The starting design was a 77-residue minibinder set against a core-binding (CB) domain-containing protein from Hyphomicrobiales.

Target, possibly one domain of the protein: MQTDFDTLTNFVGQQLIRGKLTPNTANSYHSSLNRVFECATDAEKANVFNIDLHALFARFRQANTDLGDSTAASYEGRVRAAIKSFAGFIAAEGKISGTPATMGTLSIPIRAGLVKIDGLPSDLTAAEANRIATMIAAMAT

Starting binder: SSSSEEEEEDEEEYEAAEDIMADLAAAGDGDAPPYSLSEAISSLKIQRYLLKKNGLVGQAIIIKFIIALYKREKAAQ

This is the structural model for those sequences.
Amino acid sequence: MQTDFDTLTNFVGQQLIRGKLTPNTANSYHSSLNRVFECATDAEKANVFNIDLHALFARFRQANTDLGDSTAASYEGRVRAAIKSFAGFIAAEGKISGTPATMGTLSIPIRAGLVKIDGLPSDLTAAEANRIATMIAAMAT
Amino acid sequence: SSSSEEEEEDEEEYEAAEDIMADLAAAGDGDAPPYSLSEAISSLKIQRYLLKKNGLVGQAIIIKFIIALYKREKAAQ
């Protein structure tokens, strides 16, 4: 498992697919990661676990003096949480395999929350997917 | 076959998450409800990108279709 910034952002997206994050939360994490890591060096992006977060966040605040303290703290909190979550996932993966069954769960936002479609095989074909899509369209009318 | 949906997206796959993030920043700031059609579409686009990146092609097709439904609903608003 690589530990670079791109792998970290992909991990956040996989947490959305696994149903561990709502779409809005996953988008907030991606936005915070991208904004804060604009201040990161190439070495920091090559290994997110080798970052002095205090130093990175100091650079982030210096580059973004227009942000209120509460907003900046929210960005920093999301970056910390994402890295901590990623570290826990990597530690678990080193002992156990990935999570194939939950990778196929679809999360569809609606006003009341999320509609989840589960039980889809990882090798779902285009023909099967189009058939499912056609059935959904028929129900919507 | 493939000729009927030539305009969903030009299909560029949304290779850059930054475009999705820019859309959300423009649509999701302010006191709007926690979810809007614009936010839902952007969230679905992220999900589609990650499904394709992880080789879940069938799942990505279903999400592409749902994005199209939500875009139609948004245009009707």

The binder's first helix lay near target N27, its second ran between the target helix carrying L16 and the strand around S107, and its third covered a nonpolar patch including target L106, A129 and I132. All structures and binding effects here came from computation rather than measurement.

## Variant 1: F65V

With F65V, predicted affinity stayed about where it was. In helix 3, phenylalanine had covered target A133 and A137, while valine reached only A133. The ring therefore seemed dispensable, but the starting design remained the parent, the best design so far and the basis for the next variant.

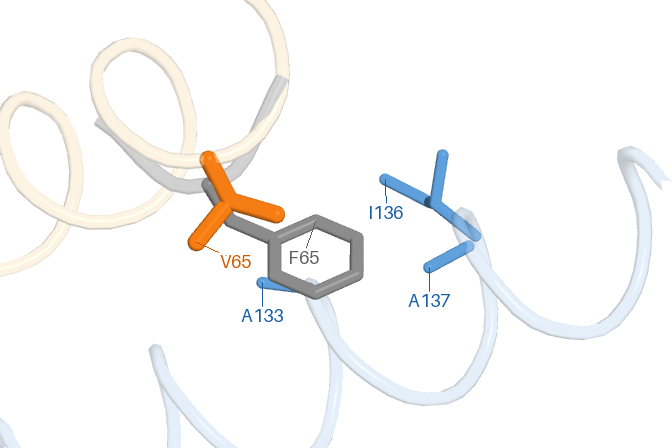
F65V beside target A133, I136 and A137, with the old side chain gray, the new one orange and target residues blue. Dashes in these pictures mark polar contacts in a single prediction; some don't hold up in repeat predictions, and the text doesn't count them.

## Variant 2: I46Y

I46Y made for a better predicted binder. Isoleucine in helix 2 had touched target N27. In a shifted pose, tyrosine lay against target L16 and H30 and hydrogen-bonded to H30. A ring with a polar tip plausibly suited this partly greasy, partly polar site. This became the parent.

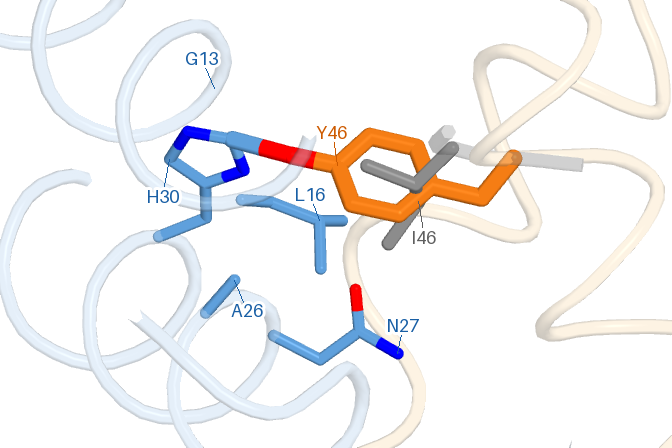
I46Y among target L16, A26, N27 and H30.

## Variant 3: L24A, Y35R

For the L24A and Y35R variant, modelled binding deteriorated. L24 in helix 1 had met target L21, Y29 and S85, and loop residue Y35 had lain along target P109 to R111. The pose moved, and neither replacement found a lasting partner. Either mutation could have been responsible, and both were dropped.

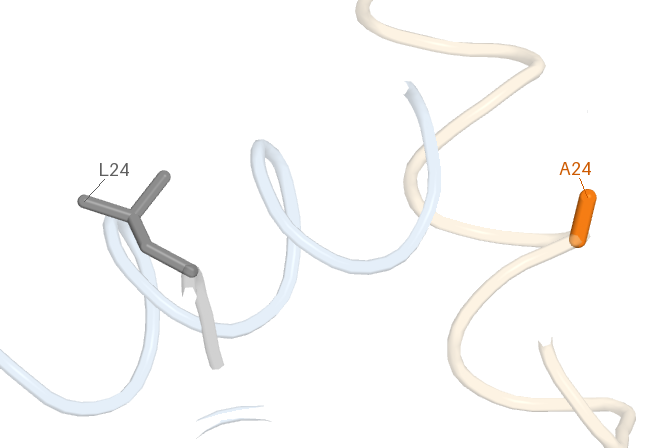
L24A, with the old binder laid onto the new pose and no target residue near enough to draw.

## Variant 4: L24I, Y46E

In the L24I and Y46E variant, the predicted hold was far weaker, and the parent stood. No reliable pose emerged, so new contacts could not be read. Exchanging the ring beside target L16 for a charge may have been costly, although L24I could also have contributed.

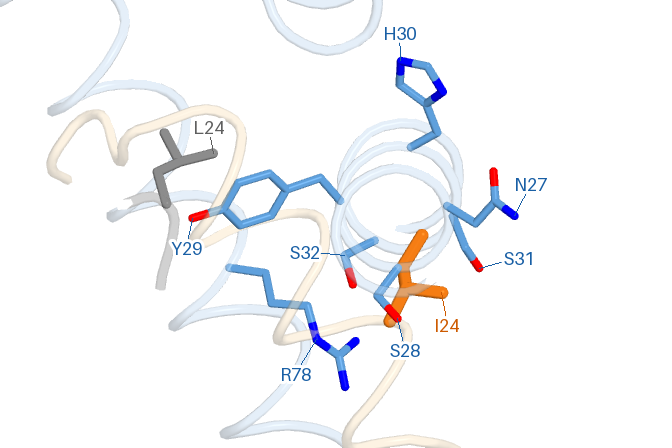
L24I laid onto the earlier pose, near target S28, Y29 and R78.

## Variant 5: L56F

With L56F, computed affinity fell, so leucine stayed. The larger loop residue kept target M103 and S122 and added I17 and G104, but the pose shifted and binder Q47, L50 and L51 lost contacts. A local gain apparently came at the expense of helix 2.

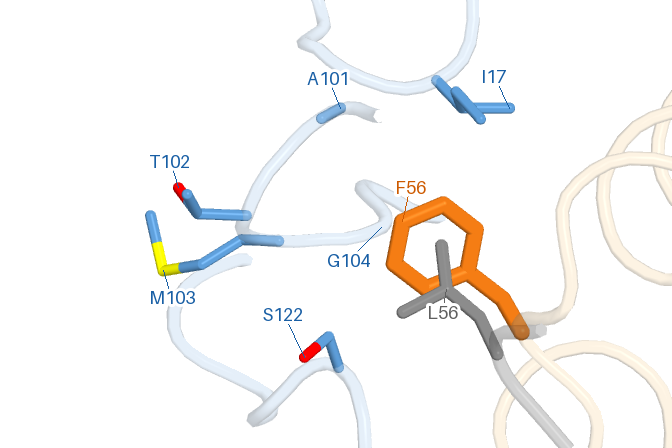
L56F near target I17, M103, G104 and S122.

## Variant 6: A25E, L50I

A25E with L50I made for a better predicted binder. In helix 1, glutamate hydrogen-bonded to target T25 where alanine had had no steady partner. In helix 2, isoleucine kept target G13 and I17 but left L16. The binder resettled, its S42 bonding to target N27. Neither mutation could be credited alone, and both were carried forward.

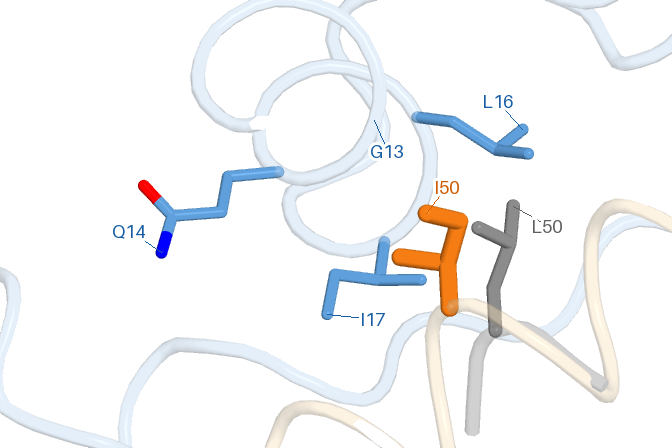
L50I against target G13, L16 and I17.

## Variant 7: L24V, L56F

For L24V with L56F, binding was predicted to persist about unchanged, and neither was kept. Valine gave up target L21, Y29 and S85, while phenylalanine again added target I17 and G104. L56F no longer cost the helix 2 contacts, perhaps because the parent or the accompanying mutation differed.

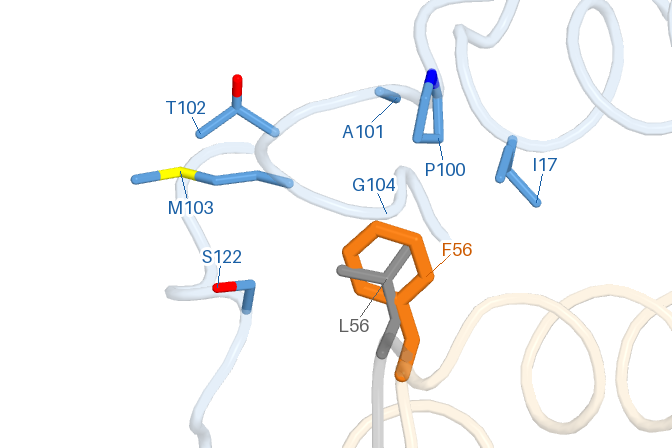
L56F beside target I17, M103, G104 and S122.

## Variant 8: E13H, D23V, D31Q, I62W

With E13H, D23V, D31Q and I62W, the modelled hold was far weaker, with no dependable pose. In the parent, E13 had grazed target K95, D23 had formed a salt bridge with target K84, and D31 had been unengaged. I62 had nestled among target L106, A129 and I132, where tryptophan may have been too bulky. All were discarded.

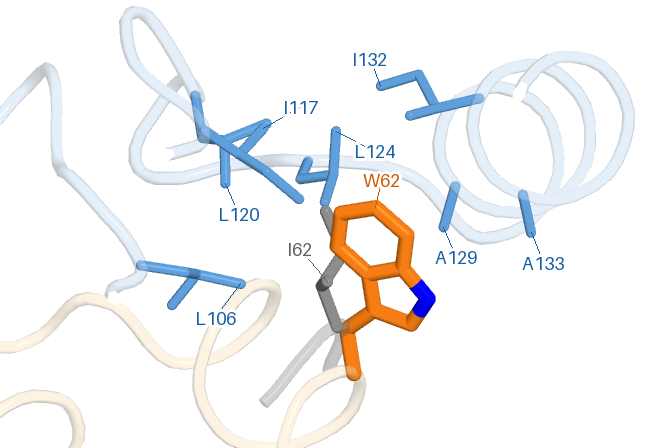
I62W among target L106, L120, A129 and I132.

## Variant 9: I50N, N54L

With I50N and N54L, predicted affinity fell sharply, and the parent stayed. Asparagine put a polar amide against target G13 and I17, while leucine still touched target Q14 but could not hydrogen-bond to it. The swap probably mismatched helix 2 with its neighbours: touching a surface is not the same as suiting it.

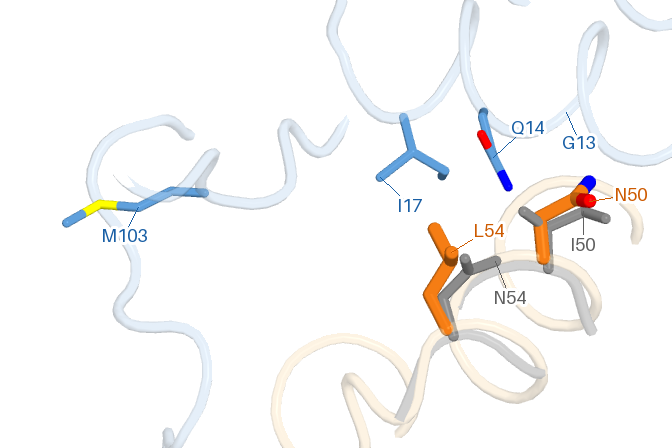
N54L and I50N facing target G13, Q14 and I17.

## Variant 10: E18I, E25L, Q59M, R72K

E18I, E25L, Q59M and R72K together made for a better predicted binder, the new parent. I18 gained contact with target S31, L25 lost the bond to target T25, and position 72 stayed off the interface. In helix 3, methionine kept target G104, L106 and L120 but gave up L124 and the bond to the P121 backbone. A nonpolar side chain may have suited that patch, though its share was not isolated.

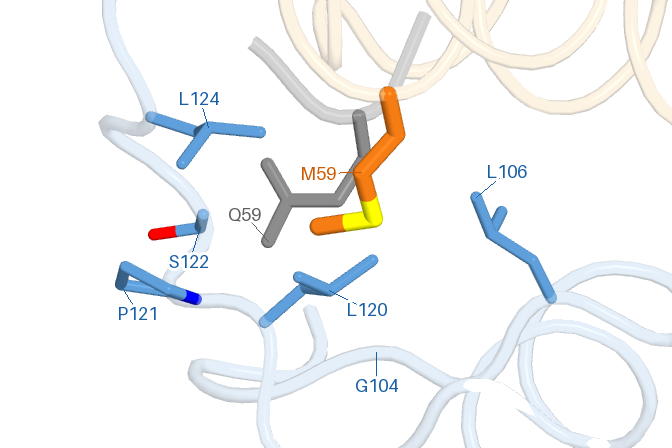
Q59M near target G104, L106, L120 and P121.

## Variant 11: Y35D

For Y35D, computed binding was essentially unchanged, and tyrosine stayed. It had hydrogen-bonded to target N24, leaned on P109 and paired backbones with R111, whereas aspartate only brushed R111. Those loop contacts seemed to add little overall.

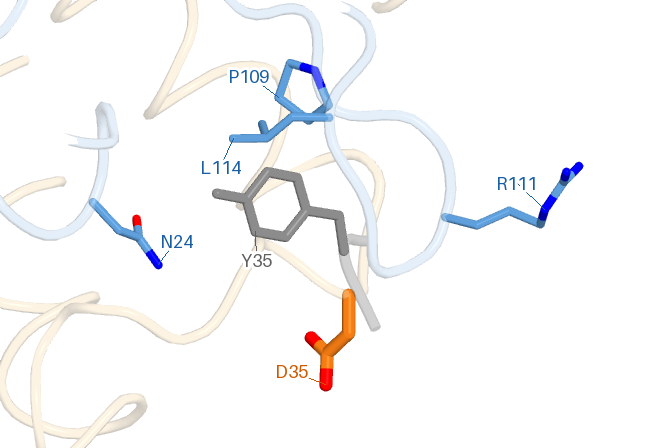
Y35D near target N24, P109 and R111.

## Variant 12: N54K, Y70W

In the N54K and Y70W variant, the expected hold was far weaker, and the binder could not be placed reliably. N54 had hydrogen-bonded to target Q14, and Y70 in helix 3 to the target P109 backbone. Longer or bulkier replacements may have spoiled either geometry. Neither was kept.

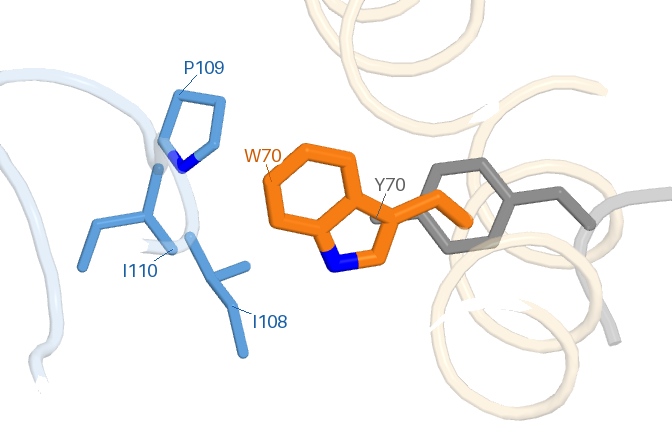
Y70W beside target I108, P109 and I110.

## Variant 13: L25A, Y46F, L51A, M59Q

With L25A, Y46F, L51A and M59Q, modelled affinity fell, leaving the parent in place. Phenylalanine kept most of the ring contacts but lost the hydrogen bonds to target H30 and the A26 and N27 backbone. A51 no longer reached target L106, Q59 traded target G104 and L106 for a bond to the T105 backbone, and position 25 remained unengaged. The missing hydroxyl was one plausible cause among several.

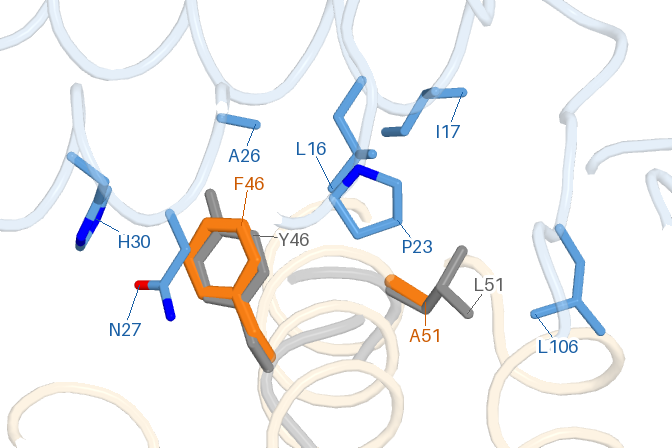
Y46F and L51A with target L16, A26, N27, H30 and L106.

## Variant 14: L24V, I50V

L24V with I50V made for a worse predicted binder and was dropped. Position 24 now had no stable contact with either residue. At position 50, valine kept target G13, L16 and I17 but fell short of H30, making this shortening the likelier cause.

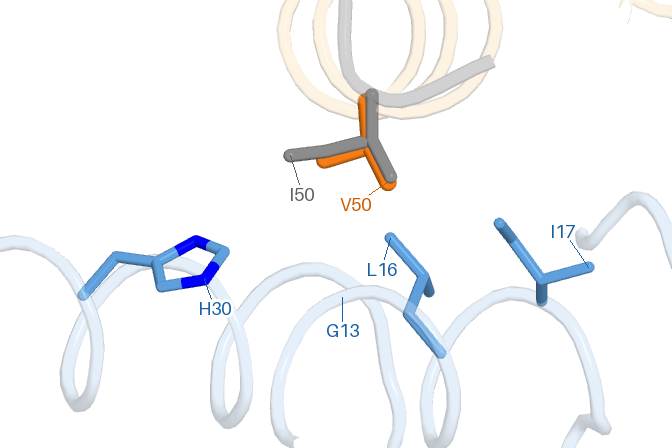
I50V near target G13, L16, I17 and H30.

## Variant 15: Y46V, N54Q

For Y46V with N54Q, predicted binding deteriorated greatly, and the parent stood. Valine retained only target N27, losing tyrosine's hydrogen bonds and broad contact. Glutamine kept the bond to target Q14 and added one to N10, so the loss of tyrosine looked the more probable culprit.

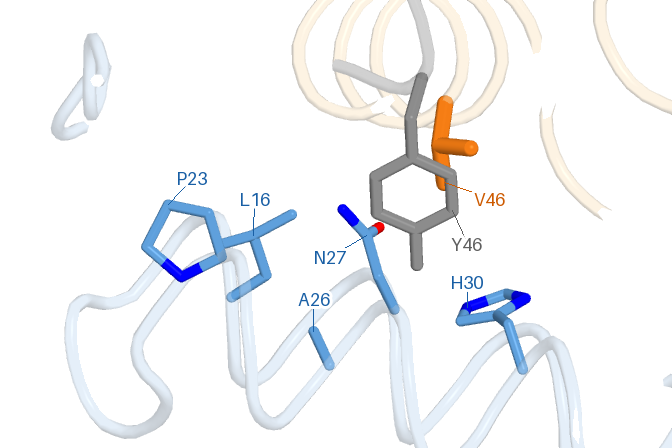
Y46V among target L16, P23, A26, N27 and H30.

## Variant 16: L44M

In the L44M variant, the computed hold was about unchanged. Both side chains reached from helix 2 to target I108 and P109, suggesting that either nonpolar shape would serve. Leucine stayed.

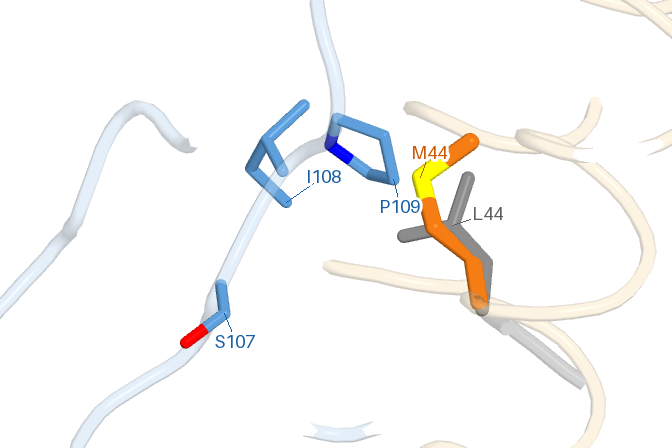
L44M against target S107, I108 and P109.

## Variant 17: D29R, Y35R

With D29R and Y35R, predicted affinity rose, and both were kept. Neither loop arginine held a lasting contact, and tyrosine's contacts vanished. However, binder D31 gained a salt bridge to target R78, while binder M21 and L25 reached target S28 and Y75, respectively. The benefit was probably indirect and dependent on context, since Y35R had also been part of the poorer variant 3.

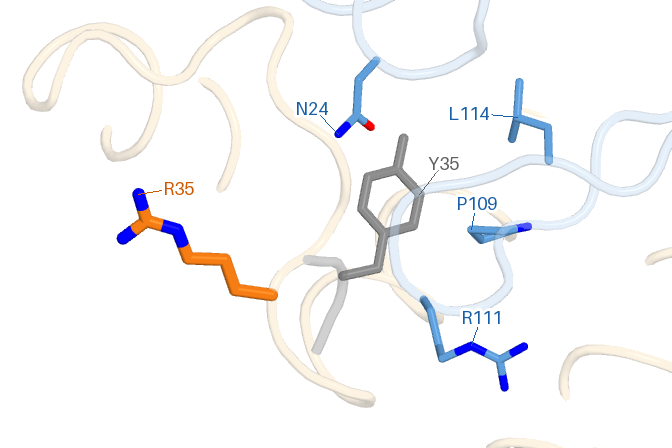
Y35R near target N24, P109 and R111.

## Variant 18: M21L, L25Q, Q47F, M59E

M21L, L25Q, Q47F and M59E made for a far worse predicted binder, and none was kept. Binder L21 retained only target N27, and Q25 left target Y75 and R78 for S28. F47 touched more nonpolar surface but lost the hydrogen bond to the target S107 backbone, while E59 brought a charge against target L106 and L124. Any of these could have hurt.

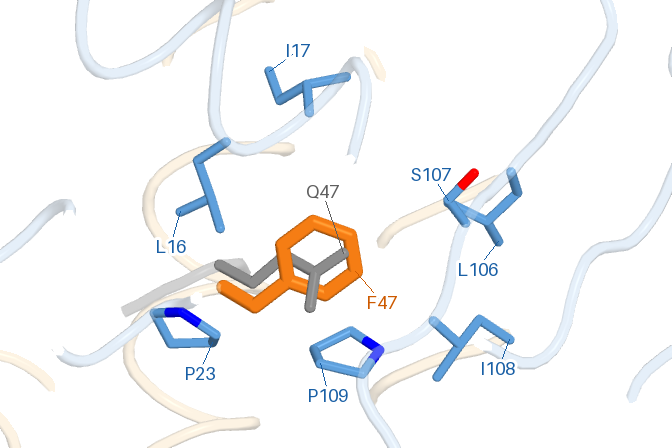
Q47F among target L16, L106, S107 and P109.

## The final design and what the target favored

The best design was variant 17, predicted to bind far better than the start, with a confidently modelled interface. It carried E18I, A25L, D29R, Y35R, I46Y, L50I, Q59M and R72K.

Final binder: SSSSEEEEEDEEEYEAAIDIMADLLAAGRGDAPPRSLSEAISSLKYQRYILKKNGLVGMAIIIKFIIALYKKEKAAQ

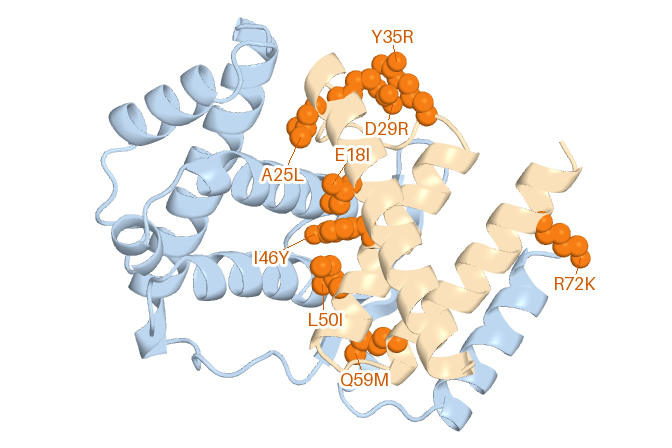
The final complex, with the target pale blue, the binder pale orange and side chains that differ from the start as orange spheres.

The predictions most clearly favored tyrosine at binder position 46, offering a ring to target L16 and hydrogen bonds around target H30. Mostly from combined mutations, they also favored isoleucine at 50 and nonpolar side chains at 51, 59 and 62 around target L106. Hydrogen-bonding groups appeared useful at 47 and 70, facing the target strand's backbone, and at 54, facing target Q14. An acid at 31 could pair with target R78, while positions 35, 44 and 65 tolerated the single substitutions tried.

The predictions argued against small or charged residues at 46, shorter or polar ones at 50, charge at 59 and tryptophan at 62 or 70, though each was tested alongside other mutations. They also disfavored variants that gave up the hydrogen bonds of helix 2, even when nonpolar contact took their place.